# Fitting a minibinder to an ABM domain-containing protein

The surface our binder covers is a mostly hydrophobic helical stretch, with a glutamate near each end and loops on either side. It belongs to an ABM domain-containing protein.

Here is that target: MAIIITFELAGVGQAQYDEAVDRLTGGAGLNRPSDWPVRGLVLHAAGPTPDGGWHVTDVWESREAFEHFAAVLMPILQEVGIPTTPPLVCEAYNVVH

And here is our starting binder, 63 residues in three helices: MKKWTEMSYEERRELYLNDPAGYREIIMEQLASYDRDSPEYDRFLDLAADVLRRFLREIFGWR

Folding the sequences together gives this model.
Amino acid sequence: MAIIITFELAGVGQAQYDEAVDRLTGGAGLNRPSDWPVRGLVLHAAGPTPDGGWHVTDVWESREAFEHFAAVLMPILQEVGIPTTPPLVCEAYNVVH
Amino acid sequence: MKKWTEMSYEERRELYLNDPAGYREIIMEQLASYDRDSPEYDRFLDLAADVLRRFLREIFGWR
Repeated sequence: MAIIITFELAGVGQAQYDEAVDRLTGGAGLNRPSDWPVRGLVLHAAGPTPDGGWHVTDVWESREAFEHFAAVLMPILQEVGIPTTPPLVCEAYNVVH
Repeated sequence: MKKWTEMSYEERRELYLNDPAGYREIIMEQLASYDRDSPEYDRFLDLAADVLRRFLREIFGWR
């Protein structure tokens, strides 16, 4: 079952997001789903929020695929000082992109 | 250093808390030793995910 993952990251900006991306990819960047270190990403969108934080919305093919990614992601969040807050997780009832 | 799969839970936890870059590196090094299409690759990620879920509950208060 595909899922929607939403991170609302208070106090996080573009510099911290970019640093996390650099550590995740070794500097190659994230431009397509195959750039992620694990399989199963469908969609990724990230950007600043009006209140000065950062938002990430992902669609993953399964909870298991996201959890594989989280095993790599969470130590990076600790390295860069991004808060380890739980994401909102929803069933992806309909996905159009 | 030991492979990540040879570490105890307490060794993994100490490494995660004290040296998260080292934790990431040892996971990524061991993951790279498996073919991406192999069952060993998937089993390794399943184990790493289970251990992370326990960290998130115990260290960060996740459910």

Every structure and binding outcome here is a model's prediction, with nothing measured at the bench. Each round mutates the parent sequence, our best design so far, and is judged against it. Residues are the binder's unless I assign them to the target.

## Leu17→Val, Arg24→Pro and Leu45→Gln

Our calculations indicate that Leu17→Val, Arg24→Pro and Leu45→Gln together strongly disfavor complex formation. Pro24 gives up a salt bridge to target Glu79 and may strain the second helix. Gln45 hydrogen-bonds to target His68 but leaves target Val38, while Val17 loses a marginal contact. We can't divide the blame, and we keep the starting design.

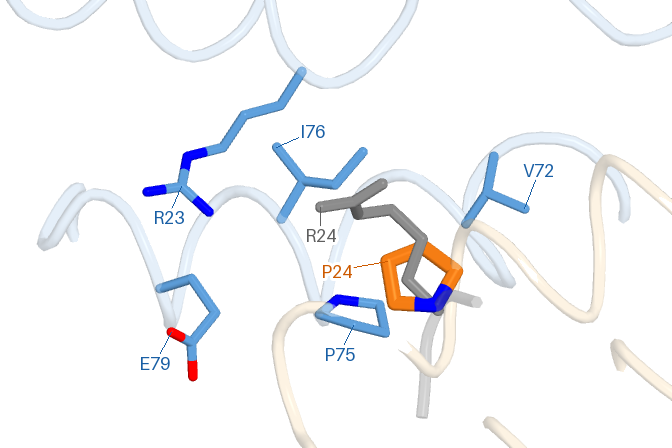
Arg24→Pro near target Pro75, Ile76 and Glu79, with the old side chain gray, the new one orange and target residues blue. In every panel, a dashed line is a polar contact in that particular model; only those that persist from model to model count as bonds in the text.

## Tyr16→Phe

Let's talk about Tyr16→Phe. It is predicted to help binding greatly, and it enters the parent sequence. This first-helix ring still lies against target Met74, Pro75 and Gln78. Its hydrogen bond to that glutamine disappears, and Phe60 now reaches the glutamine too. Perhaps this largely nonpolar patch prefers a ring with no hydroxyl to pull out of water.

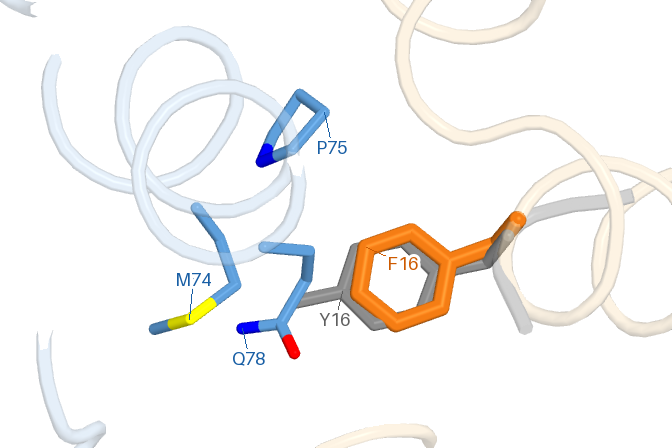
Tyr16→Phe beside target Met74, Pro75 and Gln78.

## Tyr23→Met

The verdict on Tyr23→Met is reduced predicted binding, so tyrosine stays. Either side chain reaches from the second helix to target Pro75, but with methionine, Arg24 and Phe60 lose some packing. A flexible chain may support this region less well.

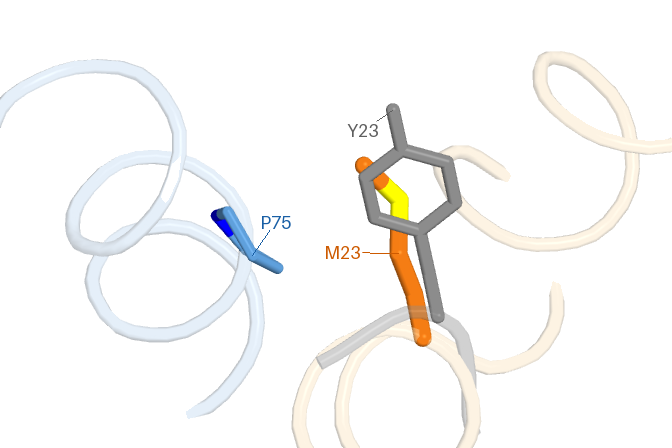
Tyr23→Met beside target Pro75.

## Tyr23→Leu

We can mark Tyr23→Leu as probably neutral in the model, and the parent sequence stands. Leucine also covers target Pro75, so a ring seems optional. Arg24 loses the same packing as with methionine, so that loss alone can't explain the previous result.

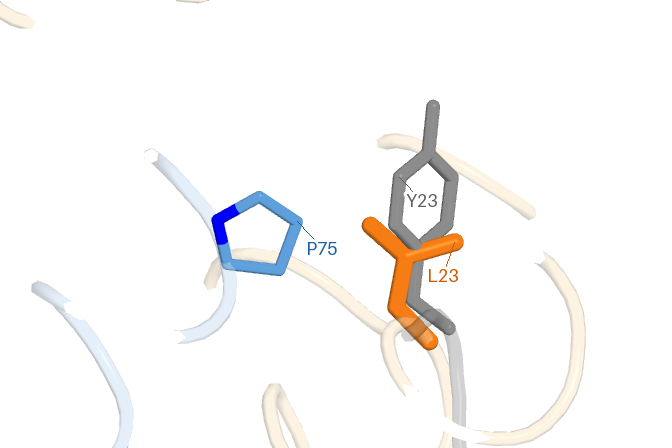
Tyr23→Leu beside target Pro75.

## Ala21→Ile, Asp46→Leu and Arg53→Lys

By our calculations, Ala21→Ile, Asp46→Leu and Arg53→Lys heavily disfavor the complex, and we drop them. The original residues touch target Glu79, hydrogen-bond to target His68 and form a salt bridge with target Glu67, respectively. The model can't place this variant reliably, so disruption of those contacts is only a guess.

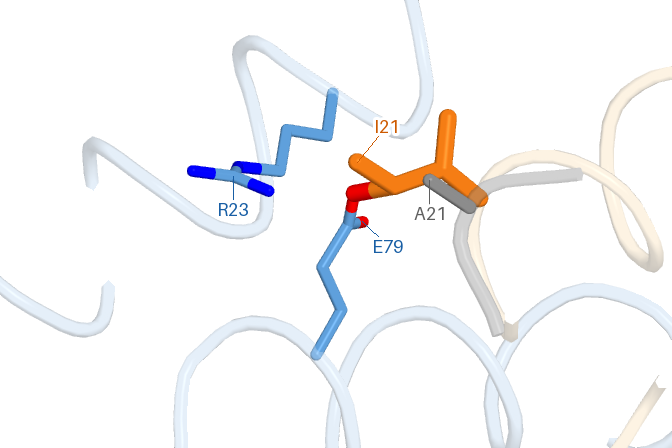
Ala21→Ile near target Arg23 and Glu79.

## Ala21→Tyr

Now consider Ala21→Tyr. It badly hurts predicted binding, so we keep alanine. Tyrosine still meets target Glu79, but Arg24 stops resting against that glutamate and hydrogen-bonds to the backbone of target Arg23. The bulky ring may be crowding its neighbor.

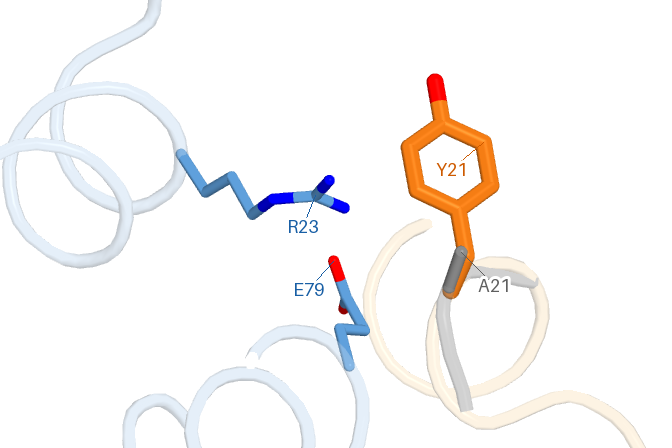
Ala21→Tyr near target Arg23 and Glu79.

## Phe16→Val, Arg36→Phe and Asp37→Glu

For Phe16→Val, Arg36→Phe and Asp37→Glu, the computed verdict is much weaker binding, and none is kept. Val16 only grazes target Met74, abandoning target Pro75 and Gln78. In the binder's loop, Phe36 lies along target Pro37, Val38 and Arg39, while Glu37 stays peripheral. Losing the Phe16 ring is a plausible cause, though it isn't isolated.

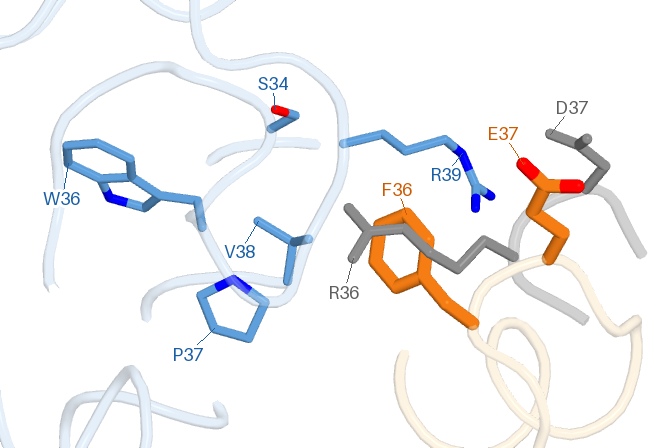
Arg36→Phe and Asp37→Glu near target Trp36, Pro37, Val38 and Arg39.

## Arg36→Thr, Leu45→Trp and Leu52→Tyr

Our note on Arg36→Thr, Leu45→Trp and Leu52→Tyr reads: expected to bind far worse. In the parent sequence, which we retain, Arg36 hydrogen-bonds to a target loop, Leu45 meets target Val38 and His68, and Leu52 covers target Ala70, Ala71 and Met74. The larger rings might overfill this interface, but there is no trustworthy arrangement to inspect.

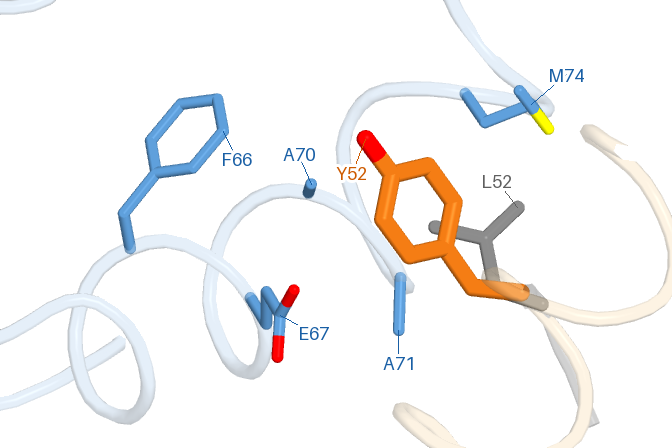
Leu52→Tyr near target Ala70, Ala71 and Met74.

## Met28→Phe, Asp42→Glu and Leu52→Gln

The calculations say that Met28→Phe, Asp42→Glu and Leu52→Gln favor complex formation, and all three go forward. Phe28 keeps target Val72 and adds target Pro37, a natural partner for a ring. Position 42 loses its salt bridge to target Arg39, but Asp37 takes it up. Gln52 retains target Ala71 and Met74. The credit belongs to the set.

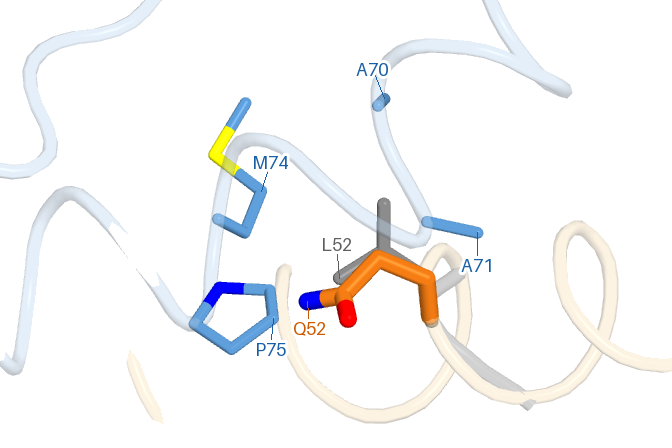
Leu52→Gln near target Ala70, Ala71 and Met74.

## Arg13→Lys, Tyr23→Met and Glu29→Ala

Let's turn to Arg13→Lys, Tyr23→Met and Glu29→Ala. They hurt modelled binding and are set aside. Positions 13 and 29 make no lasting target contact, before or after. Met23 stays on target Pro75 while Arg24 and Phe60 again lose packing, which suggests that methionine is responsible.

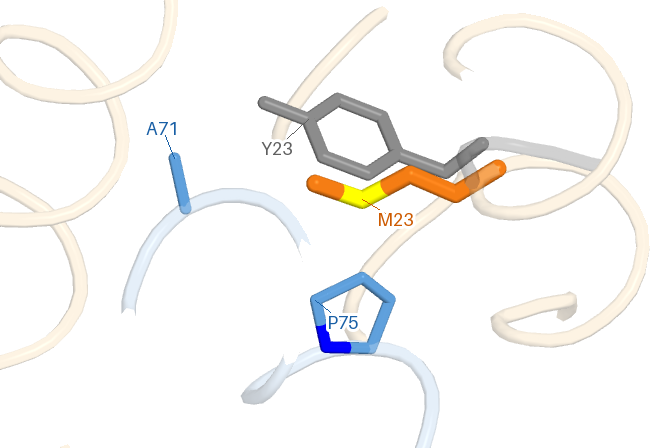
Tyr23→Met near target Ala71 and Pro75.

## Phe28→Ala, Leu31→Ala and Gln52→Tyr

The verdict on Phe28→Ala, Leu31→Ala and Gln52→Tyr is sharply reduced predicted binding, so the parent sequence holds. Ala28 can't reach target Pro37 or Val72, and Ala31 loses a faint touch on that proline. Tyr52 adds target Ala70, apparently too little to offset the missing hydrophobic contact.

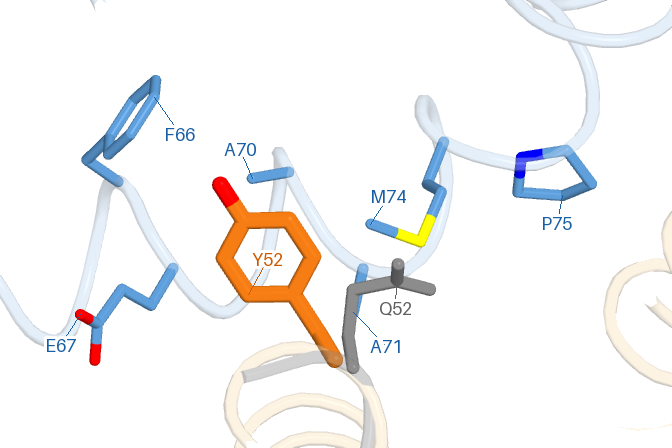
Gln52→Tyr near target Ala70, Ala71 and Met74.

## Ile26→Ala, Phe28→Leu and Tyr41→Trp

I'd label Ile26→Ala, Phe28→Leu and Tyr41→Trp a predicted neutral change, which we don't adopt. Position 26 remains off the interface. Leu28 lets go of target Pro37 but holds target Val72. Trp41 trades a hydrogen bond to that proline's backbone for contact with target Val38 and Arg39, possibly an even exchange.

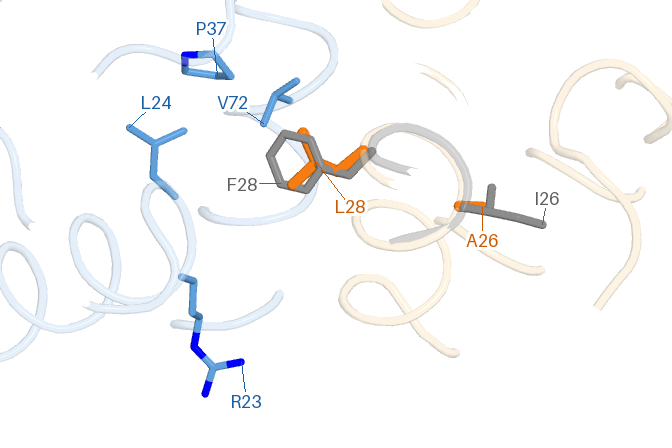
Phe28→Leu and Ile26→Ala with target Leu24, Pro37 and Val72.

## Phe28→Leu, Leu31→Ala and Gln52→Tyr

Our calculations find Phe28→Leu, Leu31→Ala and Gln52→Tyr roughly neutral toward complex formation, leaving the parent sequence in place. Notice that only position 28 separates this variant from the much poorer Ala28 one. Leucine reaches target Val72 where alanine cannot, which argues for hydrophobic bulk here.

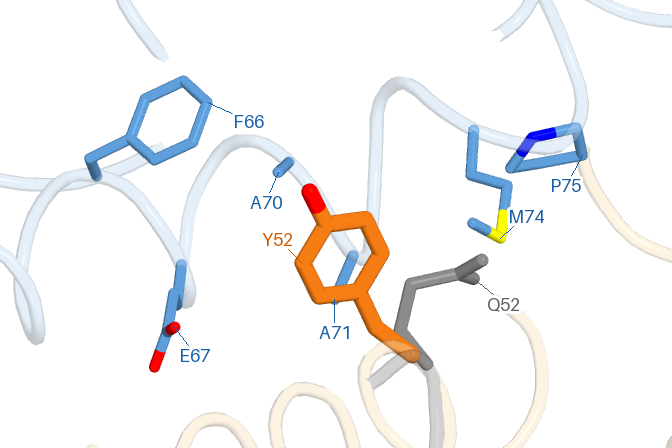
Gln52→Tyr alongside target Ala70, Ala71 and Met74.

## Phe16→Leu, Ala49→Ser and Gln52→Phe

Let's look at Phe16→Leu, Ala49→Ser and Gln52→Phe. They are predicted to hurt binding severely, and we discard them. Position 16 and Phe60 both lose target Gln78. Ser49 swaps packing against target Glu67 and His68 for a hydrogen bond to the glutamate's backbone. Phe52 makes the same contacts as the tolerated tyrosine, so I suspect the other two.

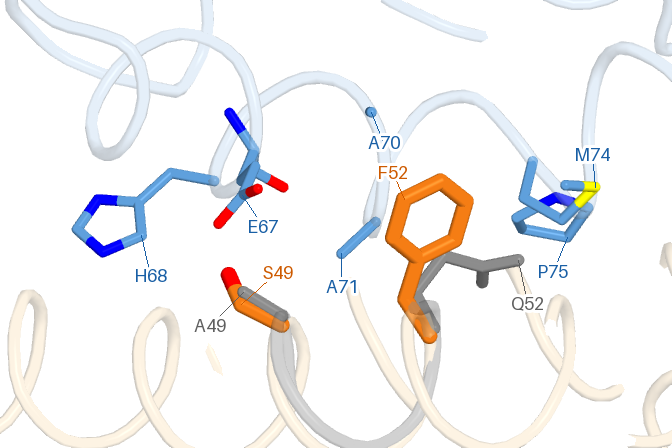
Gln52→Phe and Ala49→Ser near target Glu67, His68, Ala71 and Met74.

## Phe16→Asp, Leu45→Pro and Phe60→Trp

On Phe16→Asp, Leu45→Pro and Phe60→Trp, the modelled verdict is far weaker binding, and nothing carries over. No dependable complex emerges, so we have only chemistry to go on. Aspartate puts charge where a ring covered target Met74 and Pro75, proline may break the third helix, and tryptophan needs more room near target Gln78 and Thr84.

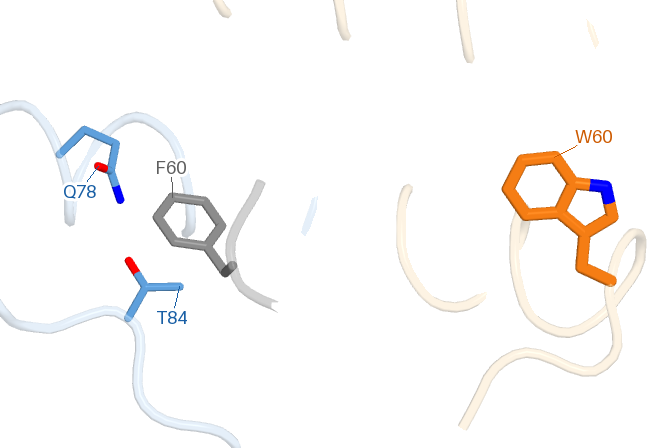
Phe60→Trp near target Gln78 and Thr84, with the variant overlaid on the parent's pose.

## Ile26→Ala, Asp50→Glu and Leu56→Asn

Ile26→Ala, Asp50→Glu and Leu56→Asn go down as probably a better binder, by prediction, and give us a new parent sequence. Positions 26 and 50 stay clear of the target, and Asn56 nearly withdraws from target Met74. Elsewhere, Phe28 gains target Leu24, while Pro20 and Arg24 lose target Pro75. These contacts don't clearly explain the gain.

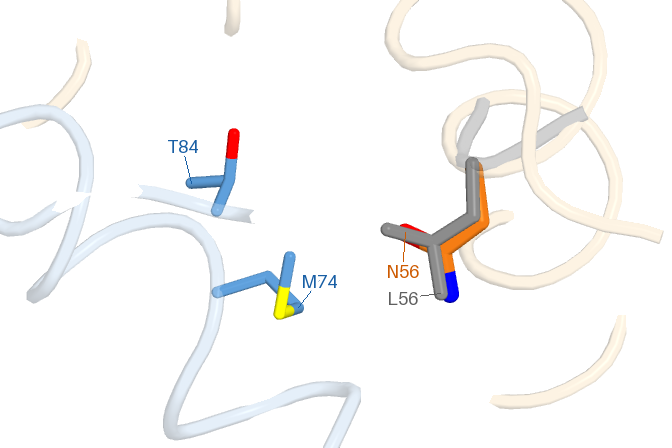
Leu56→Asn near target Met74 and Thr84.

## Phe60→Ser

Our calculations indicate that Phe60→Ser disfavors complex formation, so phenylalanine remains. Its ring spans target Met74, Gln78 and Thr84, whereas serine merely brushes the threonine. Trp62 picks up target Phe7 and Phe66 while losing target Thr85, which seems not to compensate.

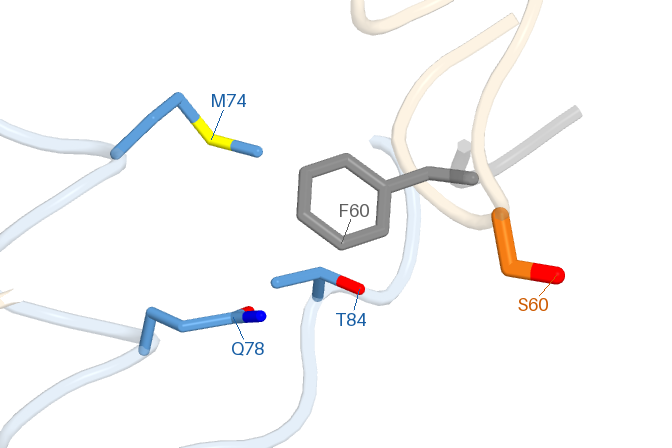
Phe60→Ser near target Met74, Gln78 and Thr84.

## What this target wants

The best design carries Tyr16→Phe, Ile26→Ala, Met28→Phe, Asp42→Glu, Asp50→Glu, Leu52→Gln and Leu56→Asn. It is predicted to bind far better than the start, with a confidently modelled interface.

Here is its sequence: MKKWTEMSYEERRELFLNDPAGYREAIFEQLASYDRDSPEYERFLDLAAEVQRRFNREIFGWR

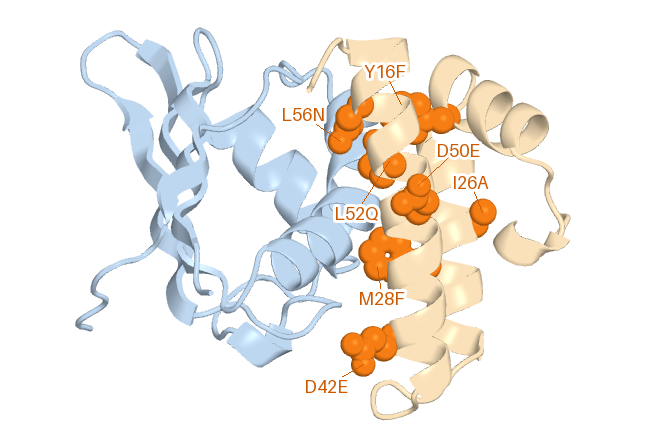
The final complex, target pale blue and binder pale orange, with side chains that differ from the start as orange spheres.

The predictions favor hydrophobic cover along the target's helical stretch. That means phenylalanine at 16 and 60 around target Met74 and Gln78, phenylalanine or leucine at 28 against target Val72, and tyrosine or leucine at 23 against target Pro75. Position 21 does better small, while 52 can accommodate leucine, glutamine or tyrosine.

The favored designs also keep Leu45 and Ala49 against target His68, and Trp62 along the target loop from Thr84 to Pro87. In the best, Arg24, Asp37 and Arg53 form salt bridges with target Glu79, Arg39 and Glu67, respectively. No round tests any of these residues alone.

The predictions argue against tyrosine at 21, methionine at 23, alanine at 28 and serine at 60. More tentatively, because the evidence comes from combined mutations, they discourage removing the ring at 16 or putting proline at the helical positions 24 and 45.